# Minibinder variants against a Nocardioidaceae plasmid stabilization protein

The target is a plasmid stabilization protein from Nocardioidaceae.

Target sequence: MTYQVVWADEALQSAEAYVDDDPIGLIQVFDTVDTLTETPRDVGAYAWGKDRYRLRVGRYRIIYVVEERRVTVAVIHLGRRSI

Starting binder sequence: MKISKKDLEKLKKLIEFTREVAKNVPENKKEVDYYAKEAELLIEKAKKGGDVKKIIKRLNDLIDEAADKIPPEALGQSIMTLLELRDIILKAQQ

Folding the sequences together gives this model.
Amino acid sequence: MTYQVVWADEALQSAEAYVDDDPIGLIQVFDTVDTLTETPRDVGAYAWGKDRYRLRVGRYRIIYVVEERRVTVAVIHLGRRSI
Amino acid sequence: MKISKKDLEKLKKLIEFTREVAKNVPENKKEVDYYAKEAELLIEKAKKGGDVKKIIKRLNDLIDEAADKIPPEALGQSIMTLLELRDIILKAQQ
Repeated sequence: MTYQVVWADEALQSAEAYVDDDPIGLIQVFDTVDTLTETPRDVGAYAWGKDRYRLRVGRYRIIYVVEERRVTVAVIHLGRRSI
Repeated sequence: MKISKKDLEKLKKLIEFTREVAKNVPENKKEVDYYAKEAELLIEKAKKGGDVKKIIKRLNDLIDEAADKIPPEALGQSIMTLLELRDIILKAQQ
């Protein structure tokens, strides 16, 4: 079963801001999020509640929701750890 | 910006529920209370016509801080409340 990935506008705006500063890091983020189309409950992701996940990719934190009825992974937040 | 009464009531219920969940994880109660108070302060700033860009930046900083903690289970509901507040504020500015 292949899920589609949808990005909330807020998460995309963050990605655009981060890509200017750290394009290599954002490539890793996009590559990892793309794997969620096949494995939406990634073993490296922390789960809370029924359908909420936090995935760490380097200094980035991705919050996503798995919508089973819609076969969709919704990326609702992208943030990064301050150094 | 004008947040609807329906959205304000939704936010109050989410914050109330977040504090209720904290009773089950007393070791994280201080942090949950902190994020609930910060959300309440930002709701009041938004109601008074505060700077939307500053409010959103603060919300994103709070979400990033909460999401970085390990273990985050007790903060999961706090994070969802902050995310819902962000969505409501962004909707209201349109």

All structures and binding outcomes here are computed predictions, not measurements.

## Step 1: Asp64 to Gln

Mutating binder Asp64 to Gln makes predicted binding weaker. Asp64, in helix 3, hydrogen-bonds to target His77 and rests against Gly79. Glutamine is longer and uncharged, and the variant has no reliable pose, suggesting that aspartate's reach or charge matters. The starting sequence remains the working design.

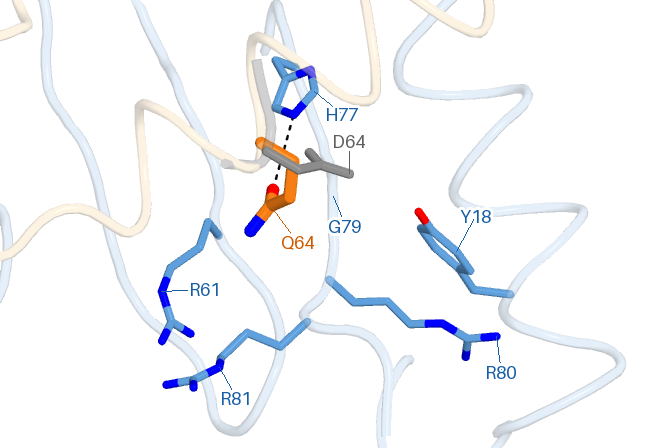
Asp64 to Gln near target Arg61, His77 and Gly79, with the old side chain gray, the new one orange and target residues blue. In every panel, a dashed line is a polar contact in that particular model; the text counts only contacts that most of the models share.

## Step 2: Asp64 to Asn and Arg86 to Asn

Predicted affinity after Asp64 to Asn and Arg86 to Asn is greatly reduced. Binder Arg86, in helix 4, lies against target Glu10 and hydrogen-bonds to His77 and the Ile76 backbone. Asparagine is probably too short to do the same, but the pose is uncertain and Asp64 also loses its charge. Neither mutation is kept.

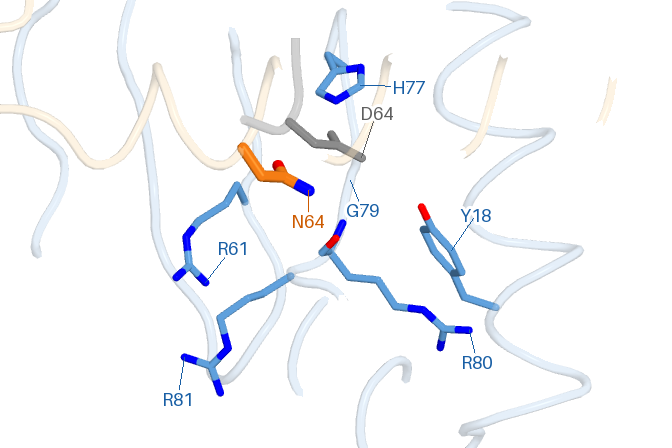
Asp64 to Asn beside target Arg61, His77 and Gly79.

## Step 3: Pro72 to Ser and Glu73 to Asp

Pro72 to Ser with Glu73 to Asp is highly favorable for modelled binding. At the turn into helix 4, both original residues lean on target Tyr46, and Glu73 hydrogen-bonds to it. Ser72 only grazes that tyrosine, while Asp73 keeps a hydrogen bond and adds a backbone one. Binder Ala67 also gains contact with target Arg61, and binder Pro71 with target Arg54.

A freer backbone and a shorter acid may let the loop settle closer, though their contributions cannot be separated. Both enter the working design.

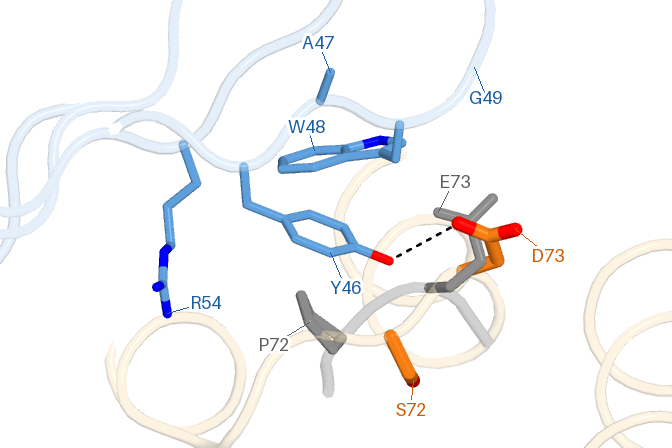
Pro72 to Ser and Glu73 to Asp near target Tyr46, Trp48 and Arg54.

## Step 4: Met80 to Phe

Met80 to Phe makes computed binding stronger. From helix 4, methionine touches target Trp48 and Arg52, while phenylalanine also reaches target Ile63 and Ile76. The broad, rigid ring seems to cover this largely hydrophobic patch of strands more fully. Target Trp48 also trades a backbone hydrogen bond with binder Gly76 for one with Ser72, and gains contact with binder Ile79. Phe80 is carried forward.

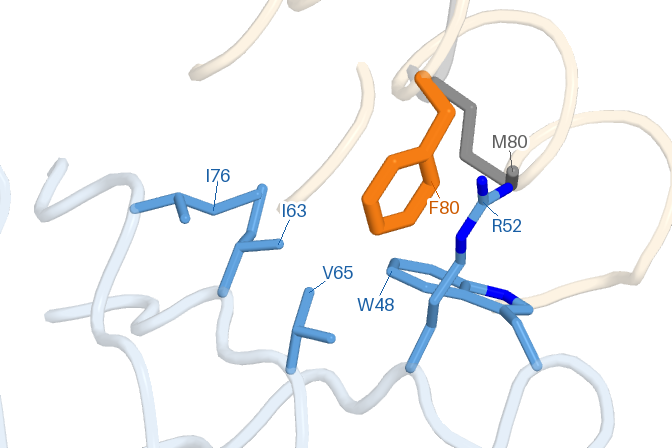
Met80 to Phe among target Trp48, Arg52, Ile63, Val65 and Ile76.

## Step 5: Leu83 to Met

Expected affinity after Leu83 to Met is sharply reduced. Either side chain at this helix 4 position meets target Ile63, Ile76 and His77, so the contacts do not explain the loss. Branched leucine may fit more snugly than flexible methionine. Leu83 stays.

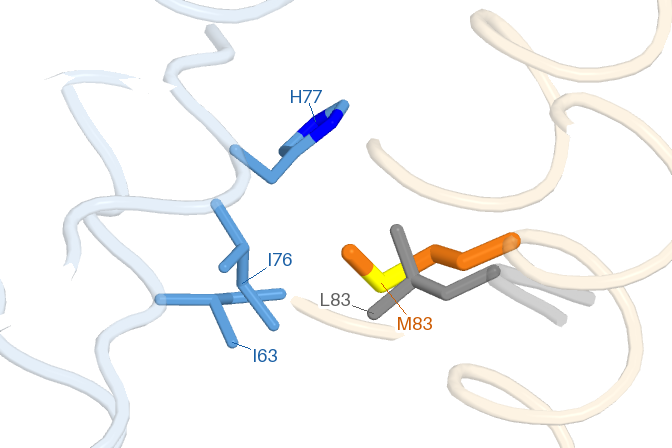
Leu83 to Met against target Ile63, Ile76 and His77.

## Step 6: Gln77 to Glu and Ile79 to Val

Gln77 to Glu with Ile79 to Val, both in helix 4, is unfavorable for predicted binding. Gln77 has no lasting partner, whereas Glu77 forms a salt bridge with target Arg52. Val79, however, loses isoleucine's contact with target Trp48 and only brushes target Ile63.

Binder Ile70 gains contacts, while Asp64, Ala67 and Lys69 give some up. Lost packing and this rearrangement may outweigh the salt bridge. The pair is dropped.

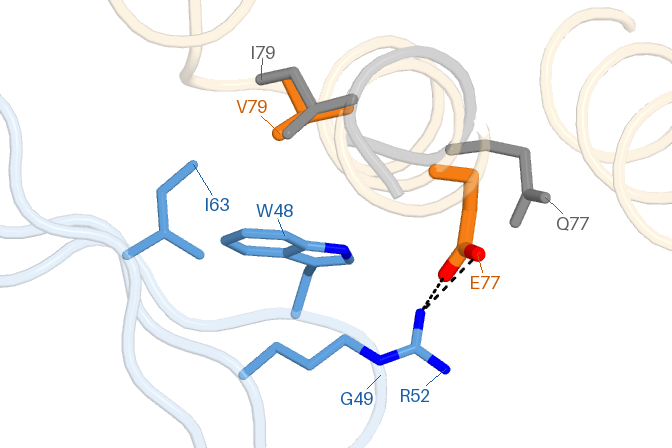
Gln77 to Glu and Ile79 to Val near target Trp48, Arg52 and Ile63.

## Step 7: Asp64 to His and Asp68 to Thr

Asp64 to His with Asp68 to Thr makes modelled binding much weaker. Binder Asp68, a turn along helix 3 from Asp64, forms salt bridges with target Arg61 and Arg81. Removing two acids beside these arginines plausibly costs attraction, though the variant cannot be placed with confidence. Both aspartates stay.

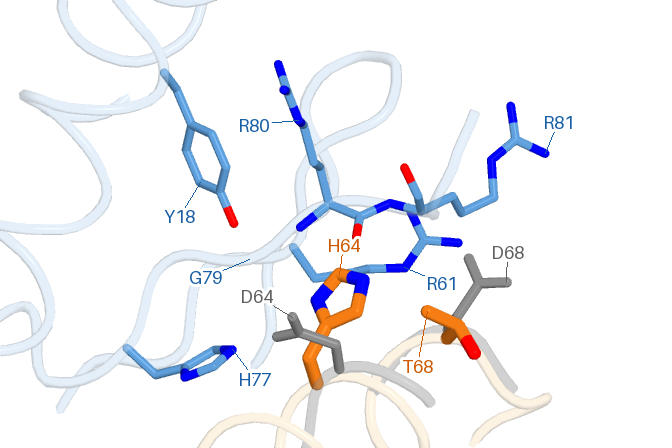
Asp64 to His and Asp68 to Thr near target Arg61, His77 and Arg81.

## Step 8: Ile63 to Val and Gln77 to Glu

Predicted affinity after binder Ile63 to Val and Gln77 to Glu is improved. The smaller Val63, in helix 3, still touches target His77, and Glu77 again pairs with target Arg52. The salt bridge is a plausible source of the gain, this time with binder Ile79 intact, but neither mutation is tested alone. Both join the working design.

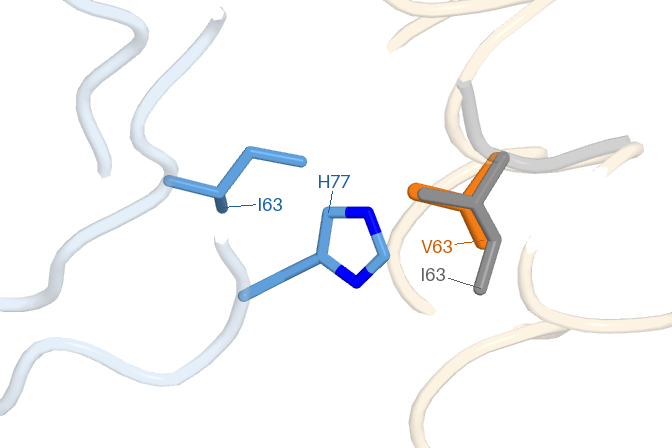
Binder Ile63 to Val beside target Ile63 and His77.

## Step 9: Gly76 to Tyr and Phe80 to Met

Gly76 to Tyr with Phe80 to Met is strongly unfavorable for computed binding. Binder Gly76, in helix 4, just skims target Trp48. Tyrosine contacts target Tyr46, Trp48 and Arg54, hydrogen-bonding to the last.

Yet Met80 lets go of target Ile63 and Val65, and binder Lys69 loses its backbone hydrogen bond to target Arg54. The tyrosine may displace the loop while methionine covers less hydrophobic surface. Neither is adopted.

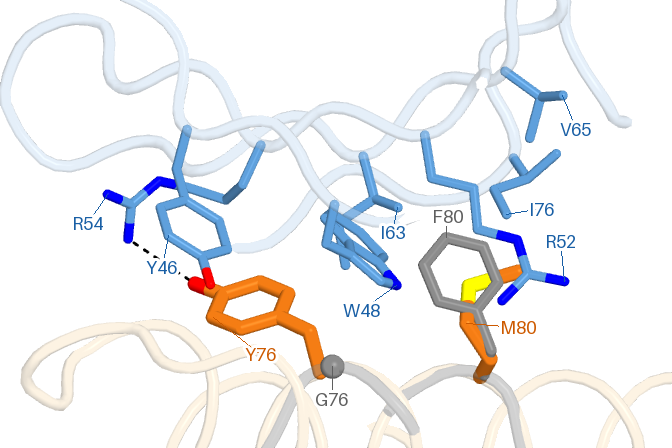
Gly76 to Tyr and Phe80 to Met among target Tyr46, Trp48, Arg54, Ile63 and Val65.

## Step 10: Ile56 to Tyr and Arg86 to Ser

Ile56 to Tyr with Arg86 to Ser makes expected binding far weaker. Binder Ile56, in helix 3, hardly reaches target Glu10, while serine is probably too small to replace arginine's hydrogen bonds to target Ile76 and His77. No dependable pose emerges to confirm this, and the pair is set aside.

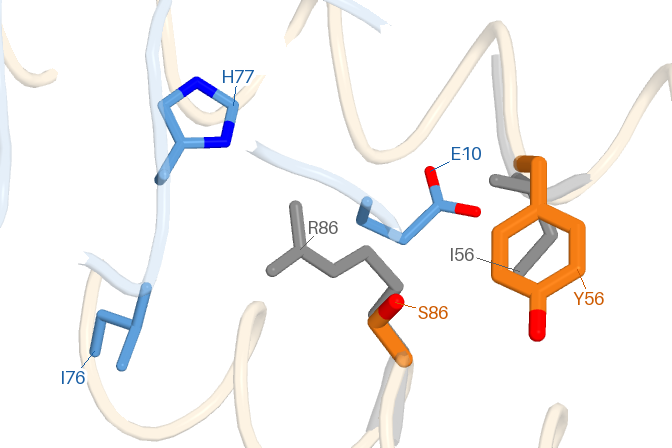
Ile56 to Tyr and Arg86 to Ser, laid onto the earlier design's pose, with target Glu10, Ile76 and His77.

## Step 11: Ile56 to Tyr and Asp68 to Phe

Modelled affinity after Ile56 to Tyr and Asp68 to Phe is greatly reduced. Tyr56 now rests on target Glu10, and Phe68 spreads over target Arg61, Gly79, Arg80 and Arg81. The salt bridge to Arg61 is gone, and a nonpolar ring is likely a poor substitute among positive charges, although Tyr56 may share the blame. Both are discarded.

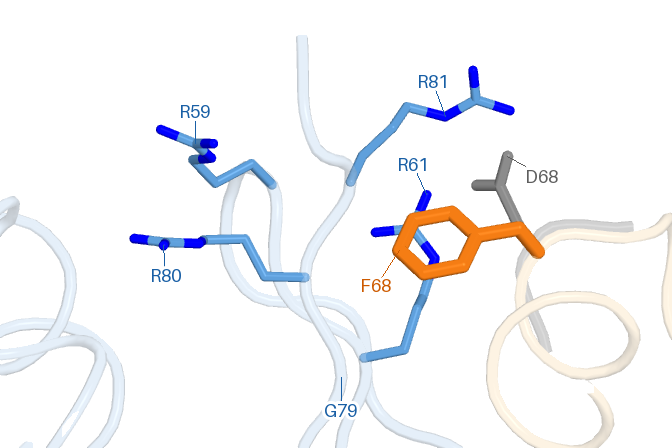
Asp68 to Phe near target Arg59, Arg61, Arg80 and Arg81.

## Step 12: Pro71 to Met and Arg86 to Asp

Pro71 to Met with Arg86 to Asp is very unfavorable for predicted binding. Pro71, in the binder's loop, sits against target Tyr46 and Arg54. Methionine may loosen that loop, while Asp86 lacks arginine's reach and could repel target Glu10. The pose is unresolved, and the working design is unchanged.

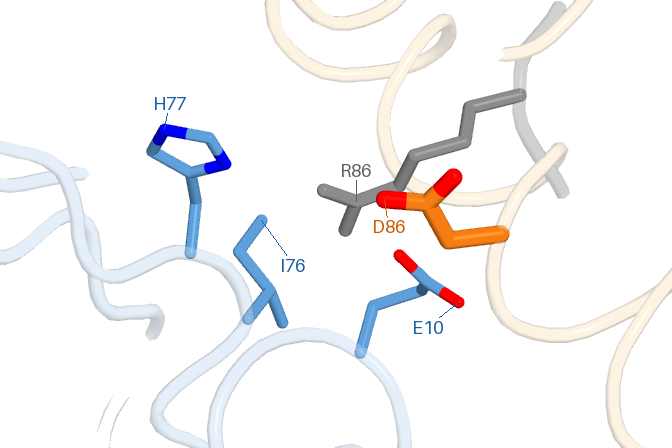
Arg86 to Asp, laid onto the earlier design's pose, with target Glu10, Ile76 and His77.

## Step 13: Ala67 to Arg and Glu77 to Leu

Ala67 to Arg with Glu77 to Leu makes computed binding much weaker. Ala67, in helix 3, touches target Arg61 and shares a backbone hydrogen bond with target Arg54. Arginine would bring bulk and like charge to both, and leucine cannot keep the salt bridge to target Arg52. Either could explain the lack of a trustworthy pose. Neither is kept.

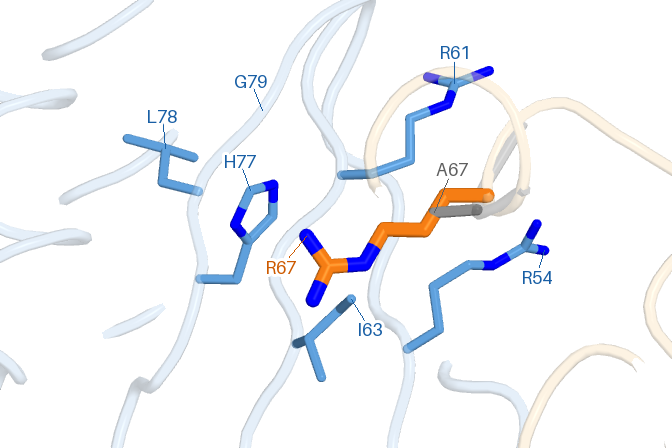
Ala67 to Arg, laid onto the earlier design's pose, with target Arg54, Arg61 and Ile63.

## Step 14: Val63 to Tyr and Gly76 to Ile

Expected affinity after Val63 to Tyr and Gly76 to Ile is steeply reduced. Binder Val63 faces target His77, and binder Gly76 lies near target Trp48. Enlarging both may hold the helices off the target, though the pose is too uncertain to tell. The smaller residues stay.

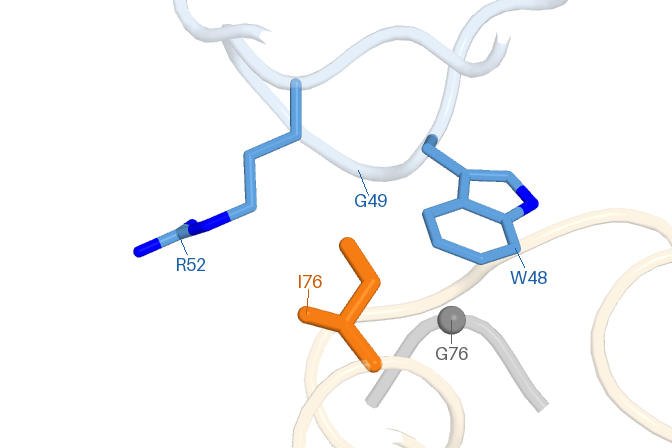
Gly76 to Ile near target Trp48, Gly49 and Arg52.

## Step 15: Asp64 to His

Asp64 to His alone is strongly unfavorable for modelled binding. Histidine gives up the hydrogen bond to target His77, instead lying against target Arg61, Gly79 and Arg80 and bonding to the backbone of Arg80 and Arg81. Binder Asn60, Ala67 and Glu77 lose their contacts with target His77, Arg61 and Arg52, respectively, suggesting that the whole binder shifts. Asp64 is retained.

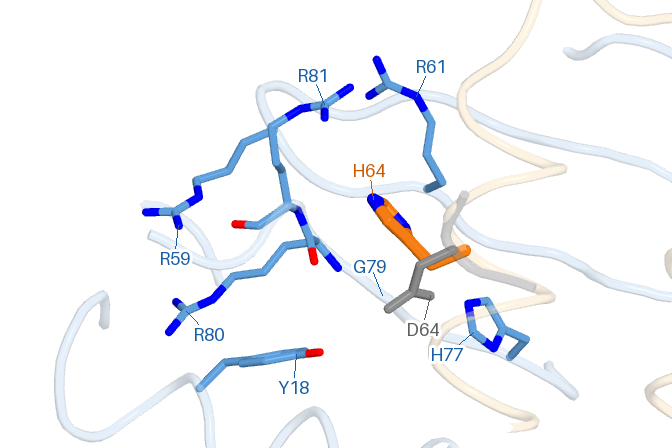
Asp64 to His among target Arg61, His77, Gly79, Arg80 and Arg81.

## Step 16: Asp51 to Ser

Asp51 to Ser makes little difference to predicted binding. Neither residue at this binder loop position makes consistent contact with the target, which probably explains the result. The working design keeps Asp51.

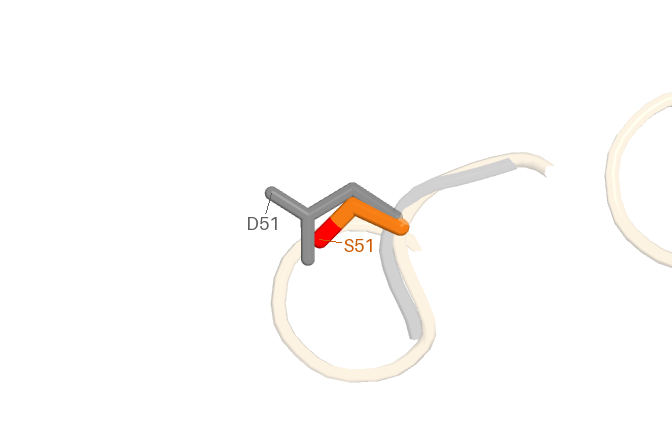
Asp51 to Ser, with no target residue close enough to draw.

## Step 17: Asp68 to Thr and Asp73 to Ala

Computed affinity after Asp68 to Thr and Asp73 to Ala is reduced. Thr68 only brushes target Arg61 and Arg81, losing the salt bridge to the former. Asp73 by now makes just glancing contact with target Tyr46 and Trp48, as does alanine, so position 68 is the likelier cause. The pair is not adopted.

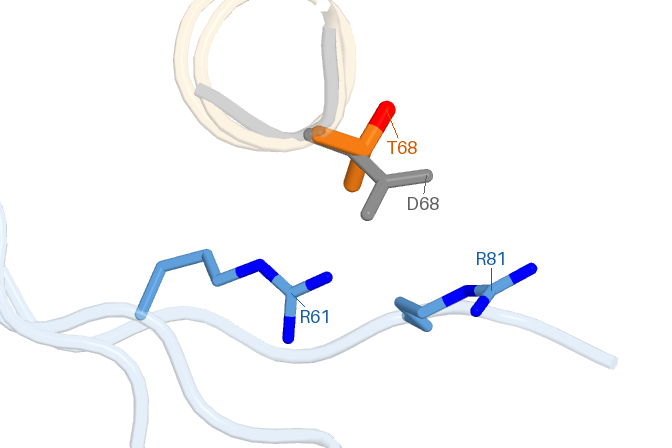
Asp68 to Thr beside target Arg61 and Arg81.

## The resulting design

The best design is the one from step 8, carrying Ile63 to Val, Pro72 to Ser, Glu73 to Asp, Gln77 to Glu and Met80 to Phe. It is predicted to bind far better than the start, with a confidently modelled interface.

Final binder sequence: MKISKKDLEKLKKLIEFTREVAKNVPENKKEVDYYAKEAELLIEKAKKGGDVKKIIKRLNDLVDEAADKIPSDALGESIFTLLELRDIILKAQQ

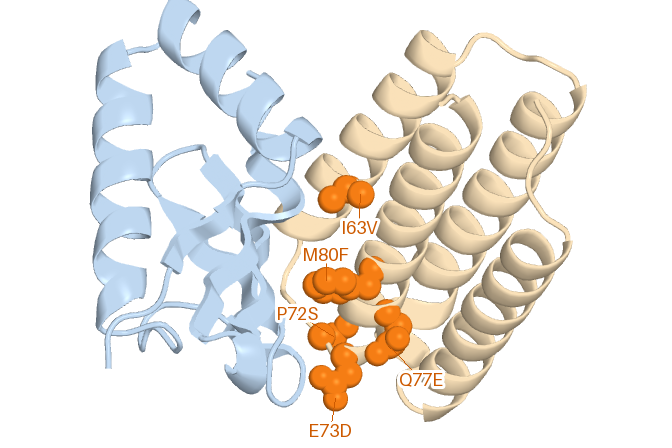
The final complex, with the target pale blue, the binder pale orange and side chains that differ from the start as orange spheres.

## What this target wants from a binder

The predictions favor a hydrophobic center on binder helix 4: Ile79, an aromatic Phe80 and a branched Leu83, together covering target Trp48, Ile63, Val65 and Ile76. Around it they favor specific polar partners: binder Asp64 for target His77, the acids Asp68 and probably Glu77 for target Arg61 and Arg52, and the long Arg86 for target His77 and the Ile76 backbone. Binder Ser72 and Asp73 are favored as a pair near target Tyr46 and Trp48.

They disfavor methionine at binder position 83 and every tested variant that replaces Asp64, Asp68 or Arg86. Bulk at binder positions 63, 67 and 76 also looks risky, although these positions, like 68 and 86, change only in paired mutations. Extra contacts from a larger side chain do not appear to repay the loss of an established hydrogen bond or salt bridge.